Replacements in a nanobody against an ArnR1-like protein

The target was an ArnR1-like winged helix-turn-helix domain-containing protein from Candidatus Bathyarchaeota archaeon.

Target sequence: MTRRTRAEVILNILTLASNGVTKTRLMYHCNMNYMHFNRYLKELLEAELIQELKTNSAEGIIRKYKTTEKGMQLVEILRKAKEYINI

Starting nanobody, numbered sequentially along the chain: QVQLQESGGGLVQAGGSLRLSCAKSGRDVYAFIYGWFRQAPGKEREFVAAILWALGDTNYADSVKGRFTILRDKGMNTAYLQMNSLEPEDTAVYYCAAKTTLDDSTENYDFWGQGTQVTVSS

Backbone model:
Amino acid sequence: MTRRTRAEVILNILTLASNGVTKTRLMYHCNMNYMHFNRYLKELLEAELIQELKTNSAEGIIRKYKTTEKGMQLVEILRKAKEYINI
Amino acid sequence: QVQLQESGGGLVQAGGSLRLSCAKSGRDVYAFIYGWFRQAPGKEREFVAAILWALGDTNYADSVKGRFTILRDKGMNTAYLQMNSLEPEDTAVYYCAAKTTLDDSTENYDFWGQGTQVTVSS
Repeated sequence: MTRRTRAEVILNILTLASNGVTKTRLMYHCNMNYMHFNRYLKELLEAELIQELKTNSAEGIIRKYKTTEKGMQLVEILRKAKEYINI
Repeated sequence: QVQLQESGGGLVQAGGSLRLSCAKSGRDVYAFIYGWFRQAPGKEREFVAAILWALGDTNYADSVKGRFTILRDKGMNTAYLQMNSLEPEDTAVYYCAAKTTLDDSTENYDFWGQGTQVTVSS
């Protein structure tokens, strides 16, 4: 089984969202089913590692997700830890 | 478009100090690593120093350890290179660079400034 670890999934999500990204694009690049992705997204929002940005447009509200400063610190921590152990 | 603008170069006597600045402007693209490089005439560009933007960890070329310090100010979106005990061999064009990927390589910097001349006279 080559299941991604929780840390690998979190690292991937937070890295991809570093510049802001729509939910659809984030799910696509993470290659996750809807239920698993939403569970992670909820947890990351609650931990303030990612934030929702809303932009008004003529077609309605555009929601993007952007990694917070706290989230960027975690990305750097996880990347360093990965150099020592398989996380 | 992302722009990196260096400033603070100039002429200084050996043993002197300079502080270089690198301000990032333009499109809001997160850079995980800021680096300083330098190139003397007829030589290859060489790595000088780098800093992890979020945590602040630093890395230096052996030739500048103890003399140069890389710093960052997150609020001003600016990186600095404090250069002390300058030697004529430090004479070069100094480049700021930024990296949007988080890896250990001193290569693959995505954005580069135009460079600032540092001249150290004896």

All structures and binding effects described here were computed, and none was measured.

The first mutant combined Y30->F in the nanobody's CDR1 with L55->P and D57->E in CDR2, and its predicted affinity was lower. Neither it nor the starting design could be placed reliably on the target, so contacts offered no explanation. The starting design remained the reference.

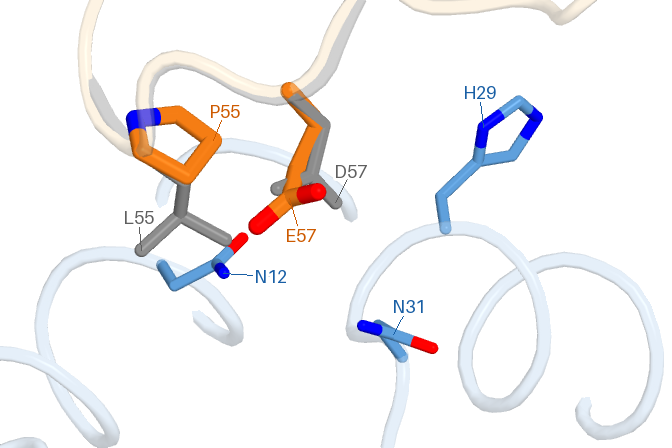
L55->P and D57->E near target N12, H29 and N31, with the old binder laid onto the new pose, old side chains gray, new ones orange and target residues blue. Each close-up shows one of several predicted models, with close polar atoms joined by dashes; only those that persist from model to model count as bonds in the text.

L52->G, in CDR2, was predicted to be damaging. Glycine removes the side chain and loosens the backbone, but with the binding position still uncertain, the result could not be traced to any contact.

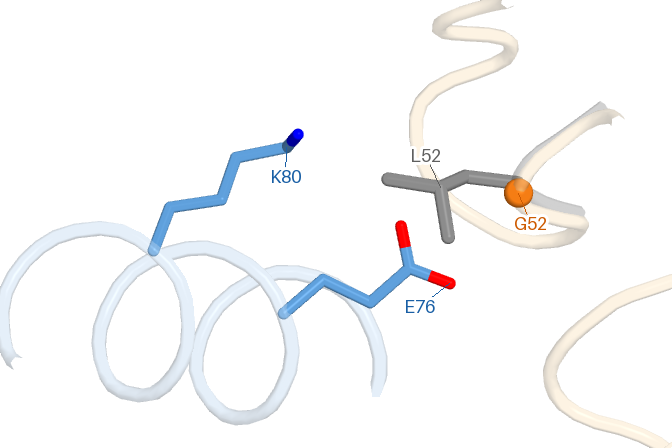
L52->G with target E76 and K80.

Y30->N, A54->P and L102->F, one replacement in each CDR, were together expected to reduce affinity. Again no dependable model of the complex emerged to show why.

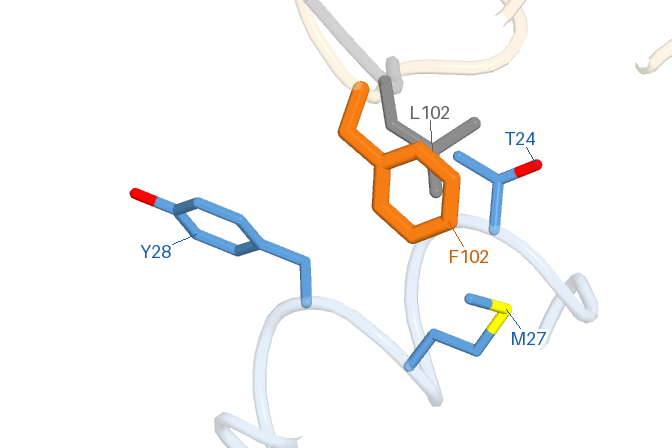
L102->F near target T24, M27 and Y28, with the old binder laid onto the new pose.

Combining L52->G and D57->Y with T101->D in CDR3 was predicted to stabilize the complex. The nanobody now had a defined position. Its Y57 lay against target E76 and K80 and made a backbone hydrogen bond to E76, while its G52 grazed E76 and its D101 had no lasting contact. Trading aspartate for tyrosine may have removed repulsion near the acidic E76 and added packing surface. L52->G had not helped alone, but the share of each replacement here was unresolved. All three were carried into the new reference.

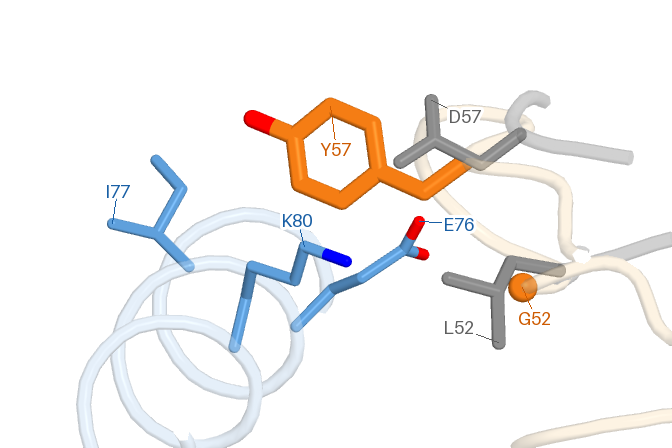
D57->Y and L52->G with target E76, I77 and K80.

F32->T in CDR1 with N59->Y in CDR2 gave a much lower predicted affinity. In the reference, binder F32 rested on target T15, S18 and V75, whereas binder N59 only brushed K80. The mutant had no reliable placement. Threonine was probably too small to cover the same patch, although the tyrosine could also have contributed.

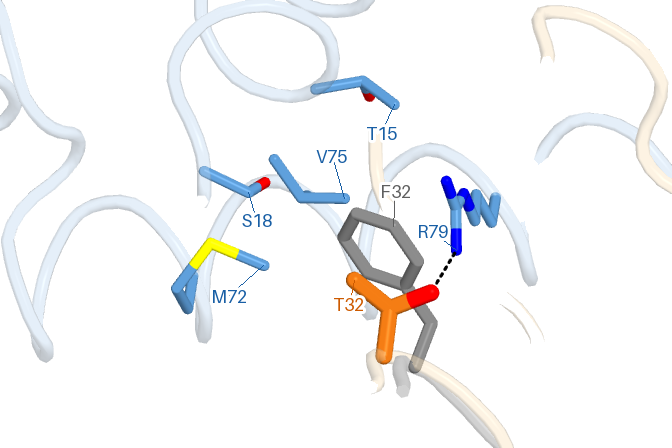
F32->T with target T15, S18, M72, V75 and R79.

The pair I33->Y in CDR1 and L55->N in CDR2 was predicted to destabilize the complex severely, leaving the binding position uncertain. Binder I33 had made only marginal contact with target R79. Binder L55 had nestled against target Q73, E76 and I77, with a backbone hydrogen bond to E76. Polar asparagine may have suited that surface poorly, but this mutant could not separate the two replacements.

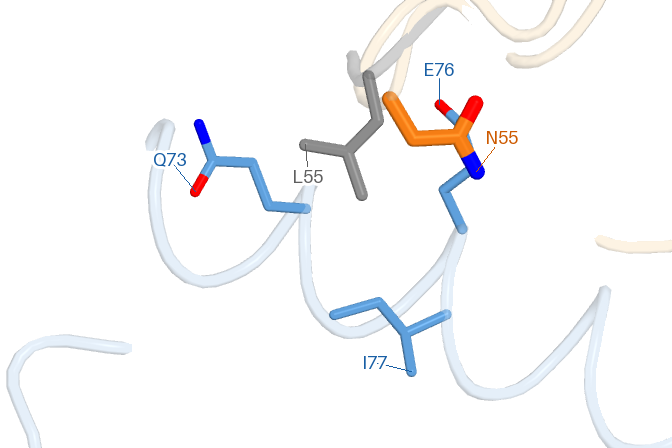
L55->N near target Q73, E76 and I77, with the mutant laid onto the reference pose.

Y57->H was predicted to be highly damaging. The tyrosine had covered target E76 and K80, and with histidine the model no longer settled on a position. A smaller, more polar ring may have matched those side chains less well, so being aromatic was apparently not enough.

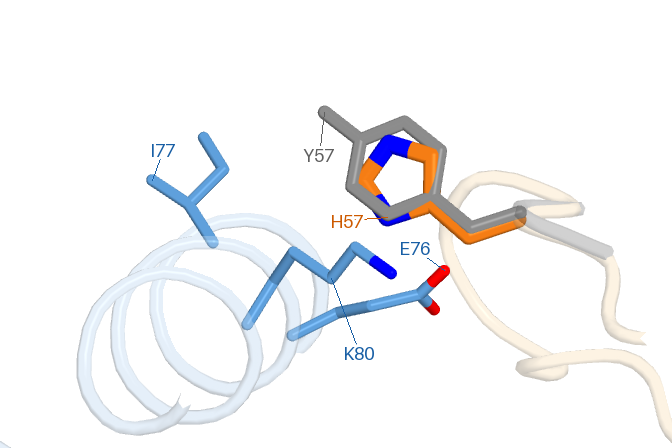
Y57->H with target E76, I77 and K80.

Predicted affinity was lower with F32->L. Where phenylalanine had packed against target T15, S18 and V75, leucine only skimmed T15, M72, V75 and R79. CDR3 contacts also shifted: binder L102 moved from target R79 to N12, and binder D104 formed a salt bridge with R79. These gains evidently did not compensate, suggesting that the patch favored a broad, flat ring over a branched hydrophobic side chain.

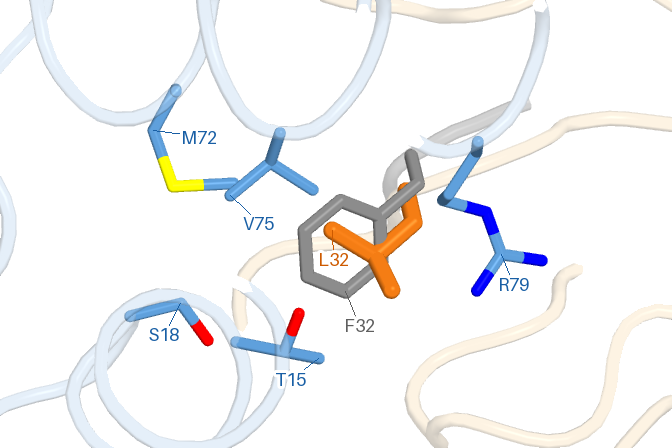
F32->L with target T15, S18, M72, V75 and R79.

Together, I33->Y and Y57->T were predicted to be tolerated, with little net change. Binder Y33 gained a hydrogen bond to target R79, while T57 kept only a faint contact with target E76. Elsewhere, binder D28 formed a salt bridge with target K66, and binder L102 and D104 packed against target V75 and R79, respectively. Binder F32 lost its packing on target T15, S18 and V75. Gains and losses seemed to cancel in a rearranged interface, and the reference was kept.

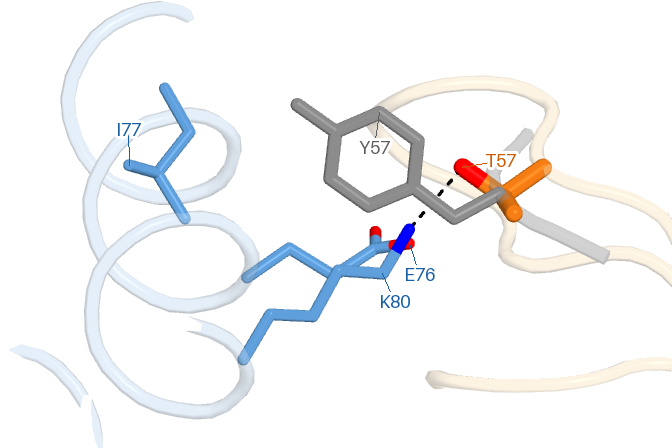
Y57->T with target E76, I77 and K80.

A mutant carrying D28->S, G52->Y and K99->N, spread over the three CDRs, was expected to reduce affinity sharply. Binder D28 and G52 had been in light contact with target N19 and E76, respectively, and binder K99 had sat near the similarly positive target R79. Removing that charge might have relieved repulsion, yet the mutant could not be positioned reliably. Crowding by tyrosine at position 52 was one possible cause.

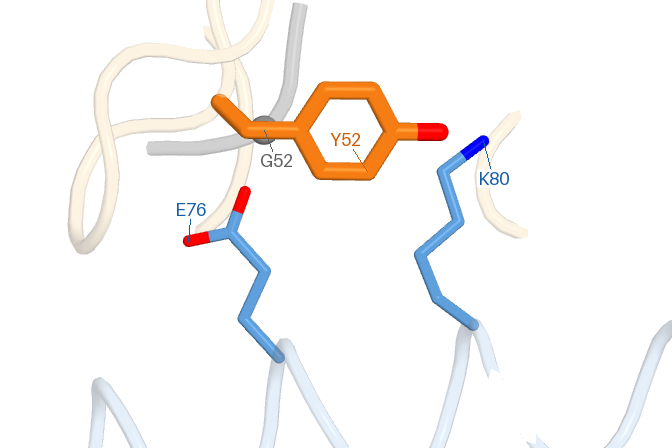
G52->Y with target E76 and K80.

G56->F, in CDR2, was predicted to destabilize the complex greatly. The glycine backbone had been hydrogen bonded to target E76, and no trustworthy placement remained with phenylalanine. Glycine permits backbone angles that strain other residues, so the replacement may have distorted the loop around E76.

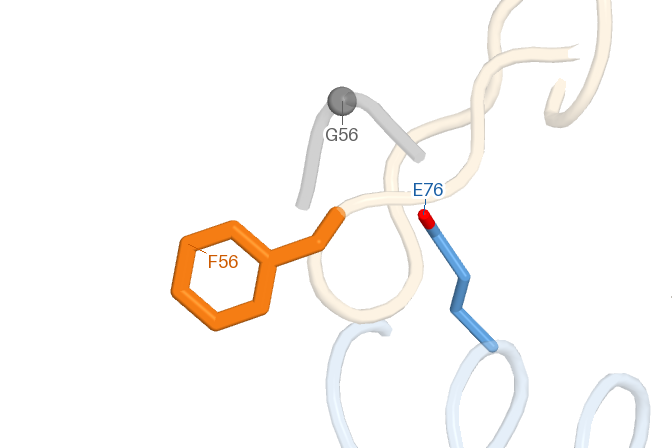
G56->F near target E76, with the mutant laid onto the reference pose.

With G52->R, predicted affinity was far lower. Glycine had just reached target E76, and arginine could in principle have paired with that acid, but the binding position became uncertain. The long side chain probably lacked room, whatever its charge.

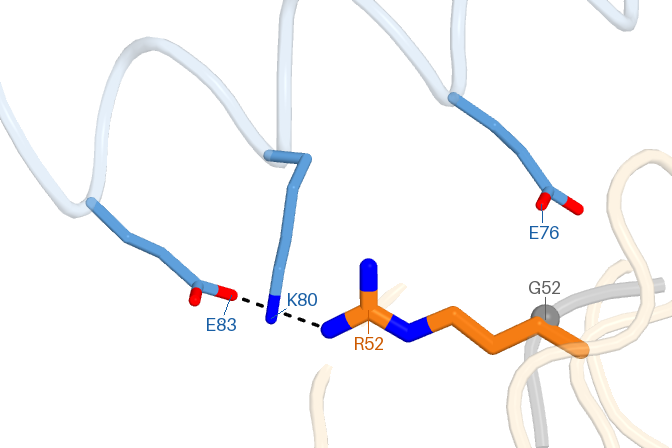
G52->R with target E76, K80 and E83.

D103->Y, in CDR3, was predicted to be severely damaging, and the complex lost its defined arrangement. The aspartate had only grazed target N12, so its contacts did not explain an effect this large.

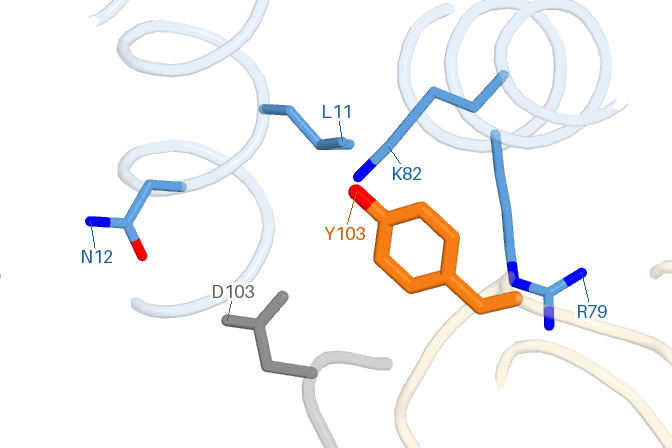
D103->Y near target L11, N12, R79 and K82, with the mutant laid onto the reference pose.

F32->Y was expected to reduce affinity greatly. Adding one hydroxyl to the ring that had rested on target T15, S18 and V75 left no reliable placement. The hydroxyl may have clashed or been buried without a partner. Along with the leucine and threonine mutants, this suggested a close fit to phenylalanine.

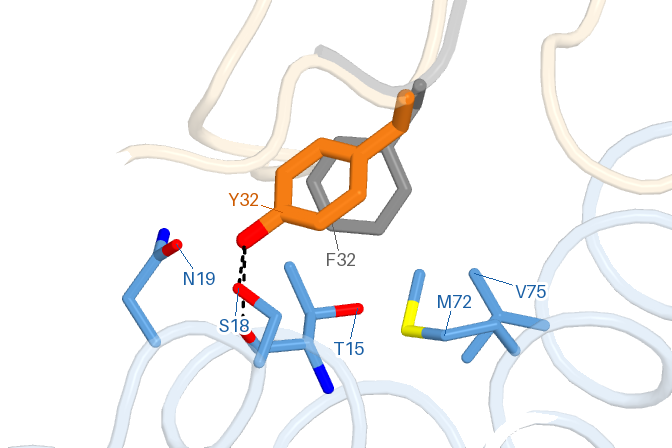
F32->Y with target T15, S18, N19, M72 and V75.

Y30->W with G52->S was predicted to destabilize the complex strongly, and the nanobody's position was again unresolved. Binder Y30 had packed against target M72 and made a backbone hydrogen bond to N19, while binder G52 had lain at the edge of E76. Either the bulkier tryptophan or the polar serine could have disturbed the fit.

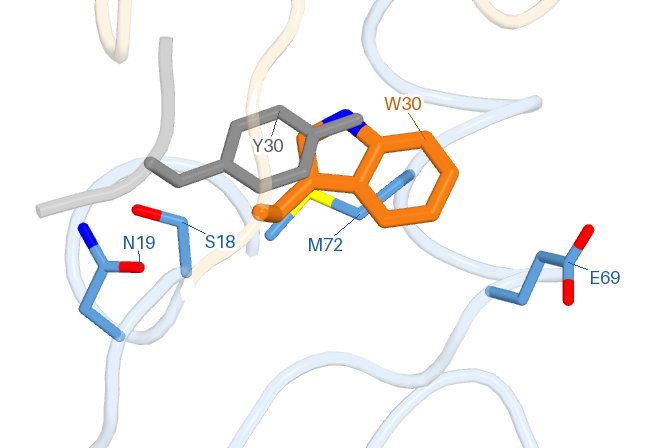
Y30->W with target S18, N19, E69 and M72.

The CDR3 pair L102->S and D104->S was expected to enhance affinity greatly. Binder L102 had leaned on target R79, whereas S102 packed against target T15 and hydrogen bonded to it. Binder D104 had lacked a steady partner, but S104 now lay against R79. The unfavorable approach of binder K99 to R79 also disappeared. Small polar side chains probably let the loop settle more closely, though neither serine was tested alone. Both were carried into the new reference.

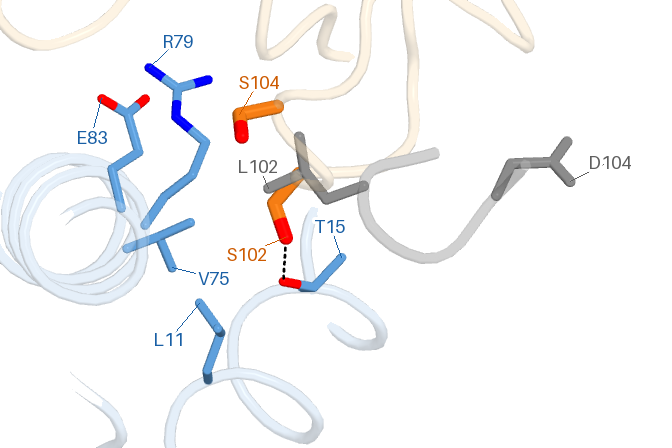
L102->S and D104->S with target L11, T15, V75, R79 and E83.

On this background, I33->Y alone was predicted to be advantageous. Isoleucine had been packed against target R79, and tyrosine actually touched it less. The gains appeared in CDR3, where binder S102 formed side-chain and backbone hydrogen bonds with target R79, and binder S104 hydrogen bonded to target E83. The tyrosine thus seemed to act indirectly, by helping to position these partners. It was retained in the reference.

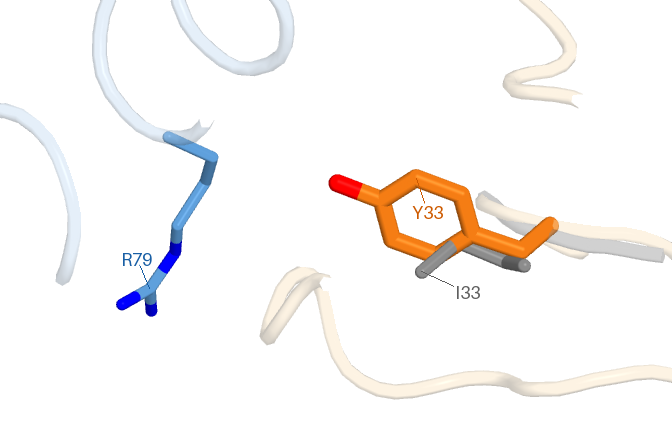
I33->Y with target R79.

G52->A left predicted affinity about the same. Alanine packed against target E76, which glycine had only brushed, and binder W53 gained a backbone hydrogen bond to E76. Binder G56 and Y57 lost theirs, however. A methyl group apparently fitted at the price of reorganizing these bonds, and glycine was kept.

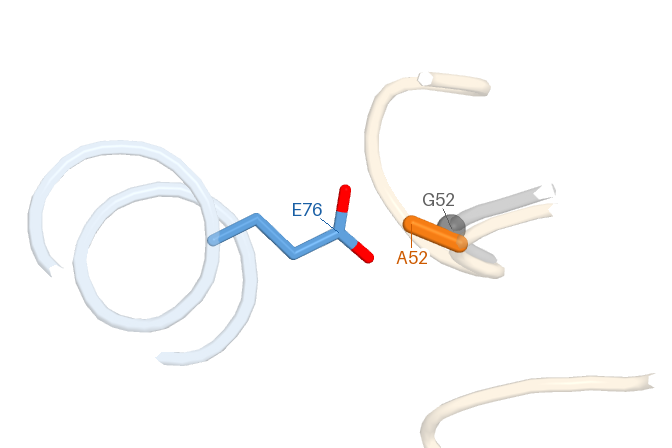
G52->A with target E76.

The best design therefore carried I33->Y, L52->G, D57->Y, T101->D, L102->S and D104->S. It had a confidently modelled interface and a far higher predicted affinity than the starting design.

Final sequence: QVQLQESGGGLVQAGGSLRLSCAKSGRDVYAFYYGWFRQAPGKEREFVAAIGWALGYTNYADSVKGRFTILRDKGMNTAYLQMNSLEPEDTAVYYCAAKTDSDSSTENYDFWGQGTQVTVSS

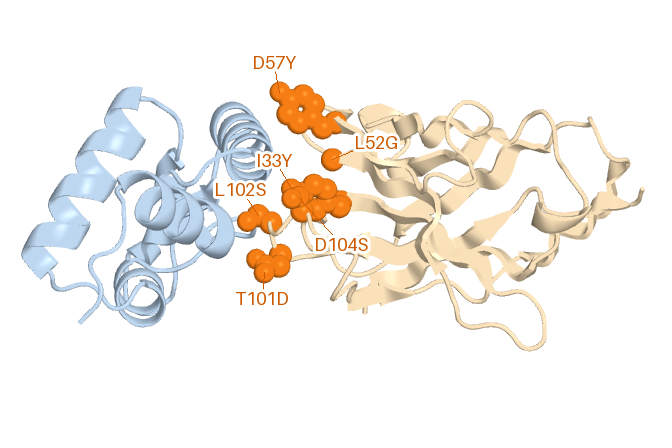
The whole final complex, with the target pale blue, the binder pale orange and side chains that differ from the start as orange spheres.

The predictions favored a binder that surrounded target E76 with backbone hydrogen bonds, supplied here by CDR2 residues A54, L55, G56 and Y57. They favored keeping glycine at binder position 56 and glycine or alanine at 52. Binder L55 provided hydrophobic packing against target Q73, E76 and I77, and binder Y57 covered target E76 and K80. Histidine at 57 was disfavored, and threonine was tolerated in the one mutant that paired it with Y33.

In CDR1, the models preferred phenylalanine at position 32, lying on target T15, S18, M72 and V75. Binder Y30 added contacts with target N19 and M72, and framework K74 formed a salt bridge with target E69. In CDR3, the predictions favored small polar serines at 102 and 104, hydrogen bonded to target T15, R79 and E83 and apparently supported by binder Y33. They argued against large side chains at binder positions 52 and 56, tyrosine at 103, and even conservative replacements of F32.